The target was a carrier domain-containing protein from unclassified Herbaspirillum, and the binder was a nanobody.

Target sequence: MAAAQSEIAQLILDSLREFFDEKKLPVPATLGLDSTFLQGDLPMDSLDLAVFLLILEEKTGRDPFRDGFRSFNTVADLVAIYAEQ

Starting nanobody sequence: QVQLVETGGGLVQAGGSLRLSCVASGGIDSIVLWGWFRQAPGKERDFVAGIDRYDNPAYYQDSVKGRFTISRDNAKNTVYLQMNSLKPEDTAVYYCKALYLQVDPGWGIQSVWGRGTLVTVSS

Every structure and every binding outcome here was computed from predicted models; nothing was measured at the bench.

The first mutant carried two swaps in CDR3, Y100L and W107P, numbered by simple position along the nanobody chain. In the starting design, the first baseline, binder Y100 had no lasting contact with the target, while binder W107 lay against target L38 and F72. Edited by Y100L and W107P, the binder was predicted to bind the target just as strongly, so the baseline stayed as it was. L100 now met target F69. P107 kept L38 and F72, added L49, and formed a backbone-to-backbone hydrogen bond with F72. Those new contacts probably made up for the lost aromatic ring.

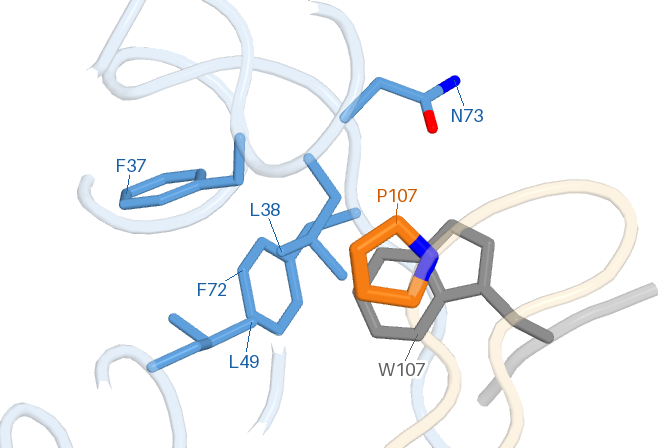
Close-up of W107P with target F37, L38, L49, F72 and N73; the old side chain is gray, the new one orange and the target's residues blue. Each close-up shows one of several predicted models, with close polar atoms joined by dashes; the description keeps to bonds found in a majority of the models.

The next mutant was L33F, in CDR1. Binder L33 rested on target A50 and L54, a nonpolar stretch of helix. Following L33F, the modelled complex showed unchanged binding, and the baseline kept its leucine. F33 still touched L54 but no longer A50. One greasy side chain had replaced another, which likely explains why so little changed.

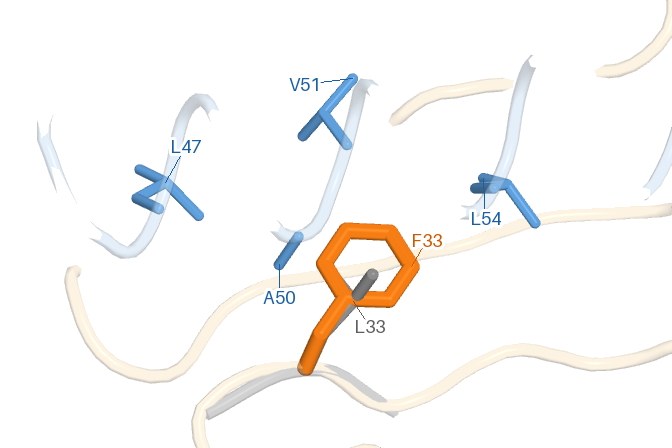
Close-up of L33F with target L47, A50, V51 and L54.

I109F came next, in CDR3. Binder I109 sat among target L49, L53 and F65, and its backbone was hydrogen-bonded to the backbone of target R70. For I109F, the model expected binding to rise, and the swap was carried into the baseline. F109 kept all of those contacts and added target A50 and F72, while binder L33 gained V51. The larger aromatic side chain probably filled this nonpolar pocket more fully than isoleucine had.

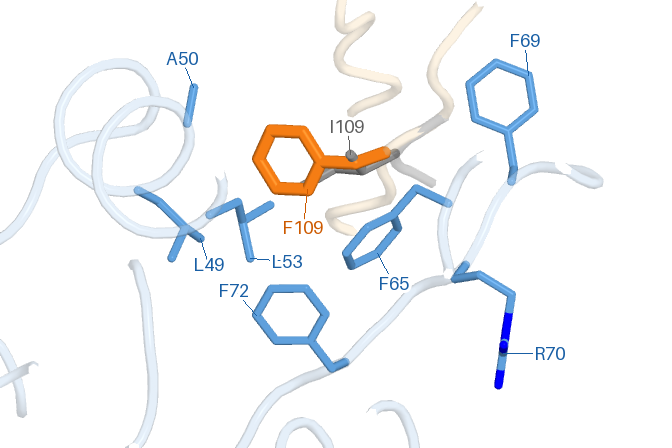
Close-up of I109F with target L49, A50, L53, F65, F69, R70 and F72.

One position earlier in CDR3, the next mutant was G108N. Glycine has no side chain to offer, and binder G108 only grazed target F69, R70 and S71. Edited by G108N, the binder was predicted to bind just as strongly, so G108 stayed. N108 settled against F69, binder Y100 also reached F69, and binder W107 reached target D45. Against that, the side chain of binder S111 lost its hydrogen bond to the backbone of target R66, which may have offset the gains.

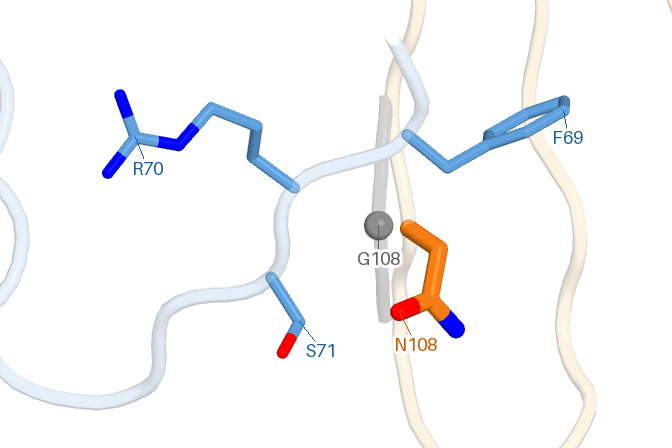
Close-up of G108N with target F69, R70 and S71.

The same glycine was then changed to arginine, G108R. Its starting contacts were the same faint ones with target F69, R70 and S71. Following G108R, the modelled complex showed improved binding, and R108 joined the baseline. R108 lay firmly against all three residues. Binder Y100 again gained F69 and W107 gained D45, though L33 lost V51. The long side chain plausibly helped by covering surface that glycine left bare.

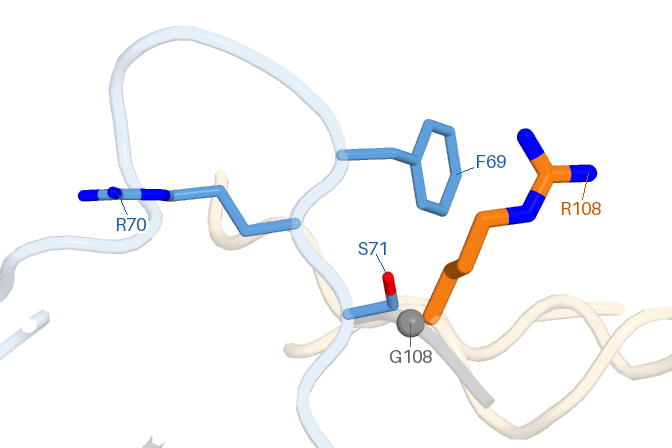
Close-up of G108R with target F69, R70 and S71.

Two CDR3 swaps followed together, L101F and F109L. Binder L101 made only slight contact with target S46 and F69, whereas F109 filled the pocket of L49, A50, L53, F65 and F72. For L101F with F109L, the model expected binding to fall sharply, and the baseline was kept. Neither new side chain could be placed reliably, so there were no contacts to compare. Losing the aromatic ring at 109 may have contributed, but the pair could not be separated.

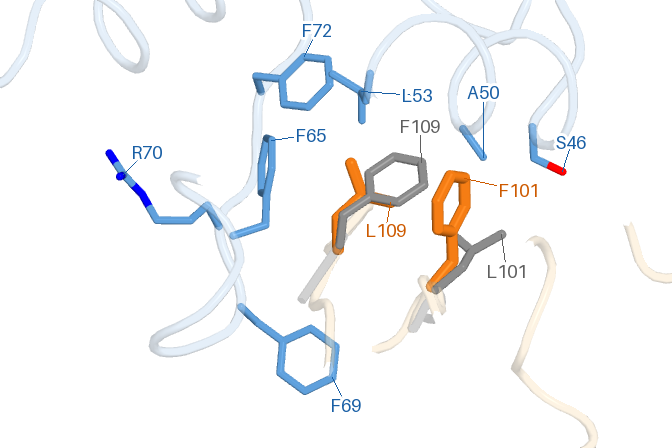
Close-up of L101F and F109L with target S46, A50, L53, F65, F69, R70 and F72.

W107P returned, now beside Q110A. In this baseline binder W107 touched target L38, D45, S46 and L49, and binder Q110 touched G68 and F69. Edited by W107P and Q110A, the binder was predicted to bind less strongly, and both swaps were dropped. P107 held only L38, A110 held only F69, and binder R108 lost R70. W107 had more contacts to lose here than in the starting design, a likely part of the cost, though the two swaps were not separated.

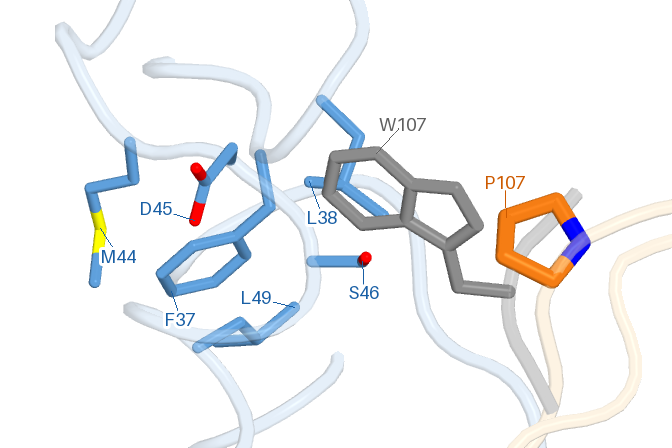
Close-up of W107P with target F37, L38, M44, D45, S46 and L49.

A triple mutant combined L33F in CDR1 with L99R and L101F in CDR3. Binder L33 touched target L54, L99 touched A50, and L101 only brushed S46 and F69. Following L33F, L99R and L101F, the modelled complex showed badly impaired binding, and the baseline stood. None of the three new side chains had a dependable position. L33F had been harmless alone in the earlier background; a charged arginine facing nonpolar A50 is a more plausible problem, but this trial did not isolate it.

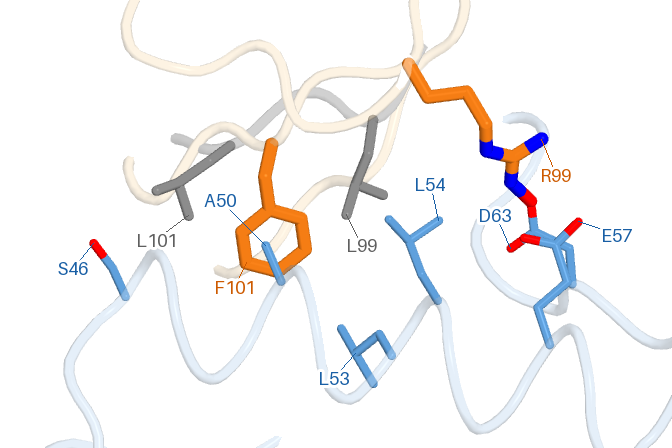
Close-up of L99R and L101F with target S46, A50, L53, L54, E57 and D63.

R108K tested one positively charged side chain in place of another. Binder R108 lay across target F69, R70 and S71. For R108K, the model expected binding to hold, so arginine stayed in the baseline. K108 kept only F69. The shared positive charge may have mattered more than the number of neighbors, since two contacts vanished without a predicted penalty.

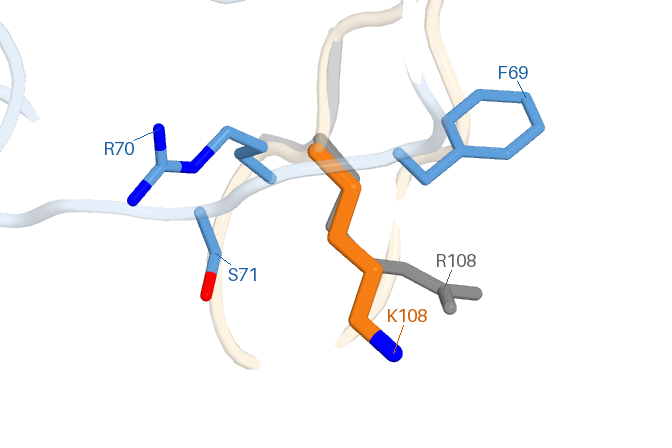
Close-up of R108K with target F69, R70 and S71.

S111Y changed a small polar residue in CDR3. The side chain of binder S111 hydrogen-bonded to target D63 and to the backbone of R66, while its backbone bonded to the backbone of F65. Edited by S111Y, the binder was predicted to bind far less strongly, and serine was retained. The model gave Y111 no trustworthy placement. Tyrosine was probably too bulky for a spot where serine fitted closely.

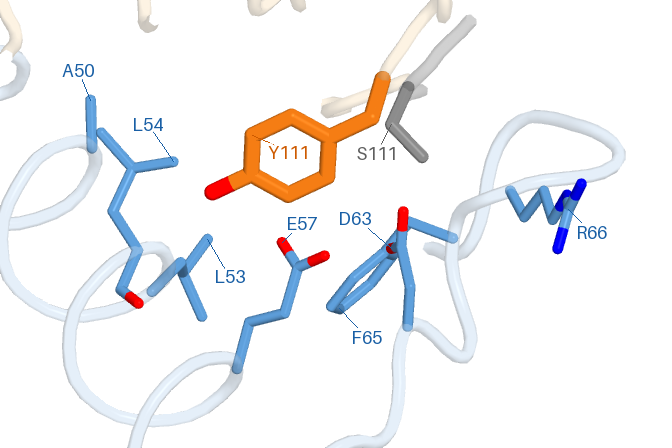
Close-up of S111Y with target A50, L53, L54, E57, D63, F65 and R66.

L101Y was tried by itself. Binder L101 had only marginal contact with target S46 and F69. Following L101Y, the modelled complex showed severely impaired binding, and L101 stayed. Y101 could not be positioned with any certainty. The few contacts of L101 do not explain so large a drop; leucine may instead have helped to hold the CDR3 loop in shape.

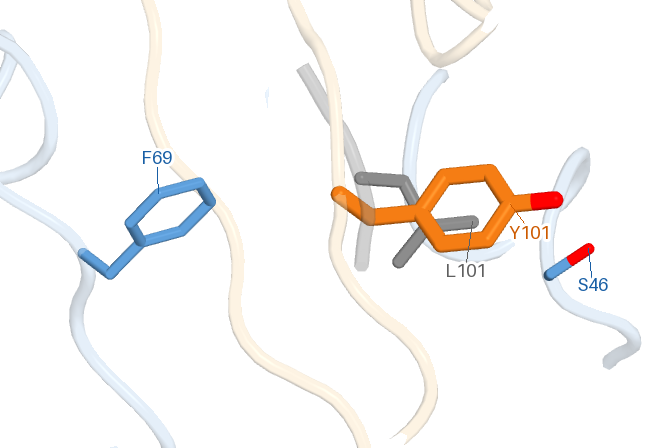
Close-up of L101Y with target S46 and F69.

The next mutant paired L99V with G106K, both in CDR3. Binder L99 sat on target A50, and G106 came only lightly near L38. For L99V with G106K, the model expected binding to fall steeply, and neither swap was kept. V99 made no stable contact, while K106 met target S71. Binder V32 lost A50, R45 lost its salt bridge with E57, and S111 lost its side-chain bond to the R66 backbone, although L33 gained V51. The shorter valine probably failed to reach A50, but the share of each swap remained unknown.

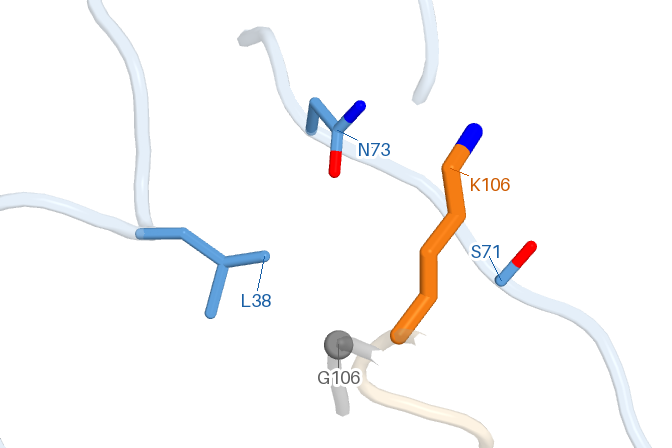
Close-up of G106K with target L38, S71 and N73.

Three swaps then came together: Y59W in CDR2, with L99I and S111T in CDR3. Binder Y59 touched target V51, L99 touched A50, and S111 held its hydrogen bonds with D63, F65 and R66. Edited by Y59W, L99I and S111T, the binder was predicted to bind far less strongly, so the baseline did not move. W59 shifted to L54, I99 kept A50, and T111 kept all the hydrogen bonds. Binder V32 lost A50, R45 lost its salt bridge with E57, and W113 lost a contact with D63, while L33 gained A50 and V51. The contacts did not account for a drop of this size.

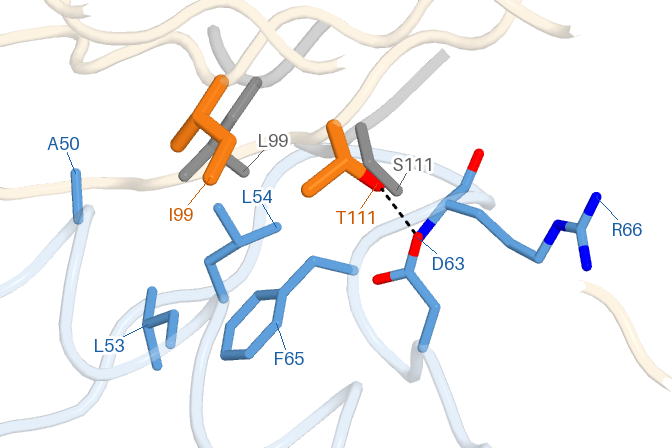
Close-up of L99I and S111T with target A50, L53, L54, D63, F65 and R66.

Another CDR3 triple combined Y100L, R108N and Q110A. Binder Y100 touched target F69, R108 covered F69, R70 and S71, and Q110 touched G68 and F69. Following Y100L, R108N and Q110A, the modelled complex showed improved binding, and all three entered the baseline. L100 and N108 both met F69, and A110 kept G68 and F69. Binder V32 lost A50 and R45 lost its salt bridge with E57, so those losses alone need not be costly. Smaller side chains may have suited the surface around F69, but the gain belonged to the set.

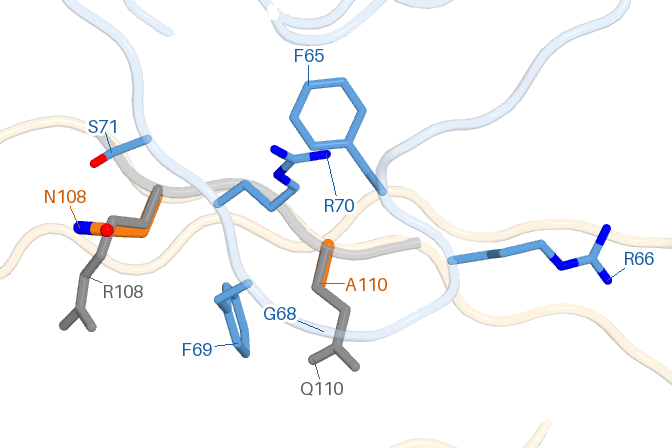
Close-up of R108N and Q110A with target F65, R66, G68, F69, R70 and S71.

W107F, A110L and S111Q were tried together in CDR3. Binder W107 now touched target F37, L38, D45, S46 and L49; A110 touched G68 and F69; and S111 kept its hydrogen bonds with D63, F65 and R66. For W107F, A110L and S111Q, the model expected binding to fall heavily, and the baseline was unchanged. No reliable placement emerged for any of the three. The bulkier glutamine may have crowded the serine site, but the trial could not assign blame.

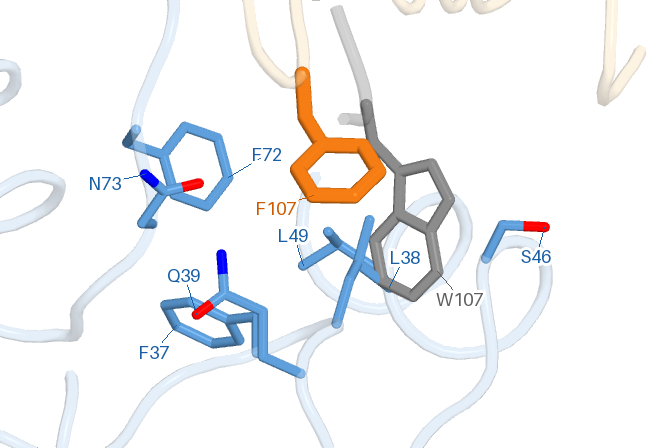
Close-up of W107F with target F37, L38, Q39, S46, L49, F72 and N73.

L100F put an aromatic ring back at position 100 of the binder, where L100 rested on target F69. Edited by L100F, the binder was predicted to bind less strongly, and leucine was kept. F100 still met F69, L33 gained A50 and N108 gained S71, while binder Y54 lost target L47. The contacts gave no clear reason; the larger ring may simply have fitted less well.

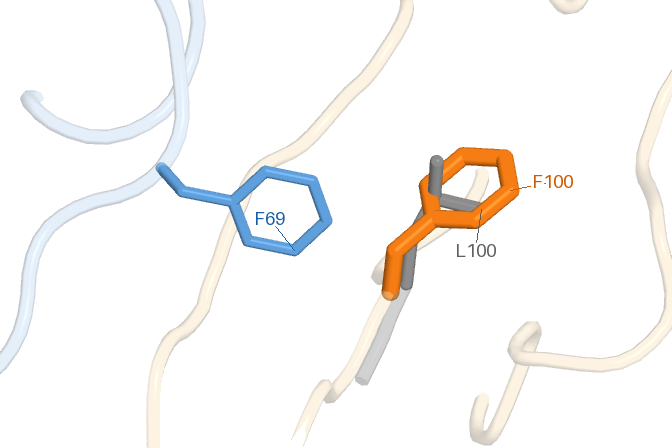
Close-up of L100F with target F69.

W107E replaced a broad aromatic residue with a negatively charged one. Binder W107 touched target F37, L38, D45, S46 and L49. Following W107E, the modelled complex showed impaired binding, and tryptophan stayed. E107 kept only L38. Binder N108 gained R70 and S71, but S111 lost its side-chain bond to the R66 backbone. A charged side chain was probably a poor substitute for tryptophan's large nonpolar surface.

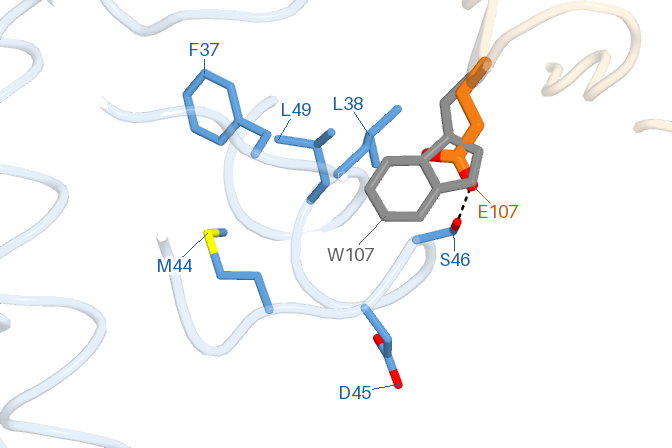
Close-up of W107E with target F37, L38, M44, D45, S46 and L49.

The next mutant made two CDR2 swaps, D52L and Y54D. Binder D52 and Y54 both rested on target L47. For D52L with Y54D, the model expected binding to rise, and both swaps joined the baseline. L52 touched L47 and V51, while D54 had no lasting contact. Binder V32 gained L47 and L33 gained A50. Leucine at 52 likely suited these nonpolar neighbors better than a charged aspartate, though the swaps were never separated.

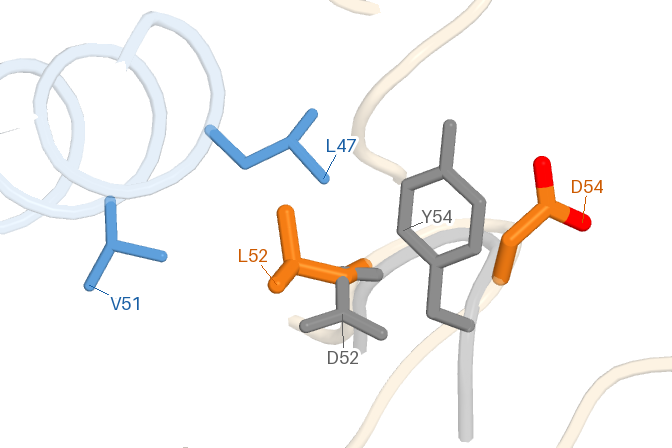
Close-up of D52L and Y54D with target L47 and V51.

That last baseline was the best design overall, predicted to bind far more strongly than the start. It carried D52L, Y54D, Y100L, G108N, I109F and Q110A.

Final nanobody sequence: QVQLVETGGGLVQAGGSLRLSCVASGGIDSIVLWGWFRQAPGKERDFVAGILRDDNPAYYQDSVKGRFTISRDNAKNTVYLQMNSLKPEDTAVYYCKALLLQVDPGWNFASVWGRGTLVTVSS

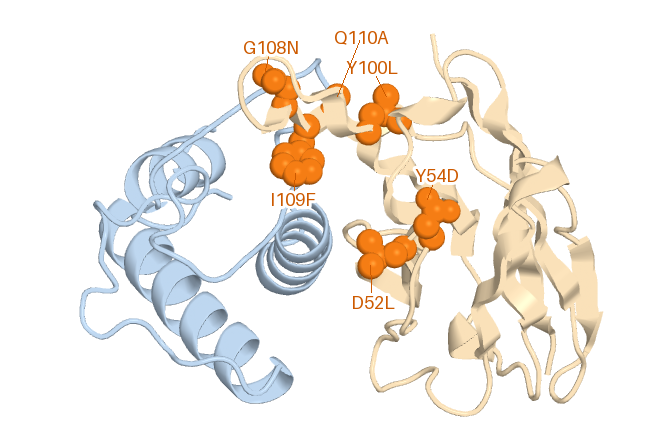
The whole final complex, with the target in pale blue, the binder in pale orange and the side chains that differ from the start as orange spheres.

Taken together, the predictions favored a binder that set nonpolar side chains against this target's greasy helices and loops. Position 109 carried the clearest lesson: phenylalanine, tested alone, beat isoleucine in the pocket of target L49, A50, L53, F65 and F72. Position 107 favored tryptophan once it reached F37, L38, D45, S46 and L49; glutamate there was costly, and proline was neutral at first but part of a weaker pair later. At 52, leucine against L47 and V51 looked favorable, though it was tested only alongside Y54D.

Position 111 called for a small serine near D63, F65 and R66. Tyrosine alone was predicted to be very damaging, and the sets containing threonine or glutamine also fared badly. Leucine was the safest choice at 101, where tyrosine alone failed, and probably at 99, where every alternative came in a failing combination. At 100, leucine was preferred to phenylalanine in the later background. Position 108 was more forgiving: arginine improved on glycine, lysine matched arginine, and asparagine served well in the final set. Alanine at 110 was acceptable there too. The predictions therefore advised against bulk at 111, charge at 107 and aromatic swaps at 101, and against counting contacts as a substitute for testing each change.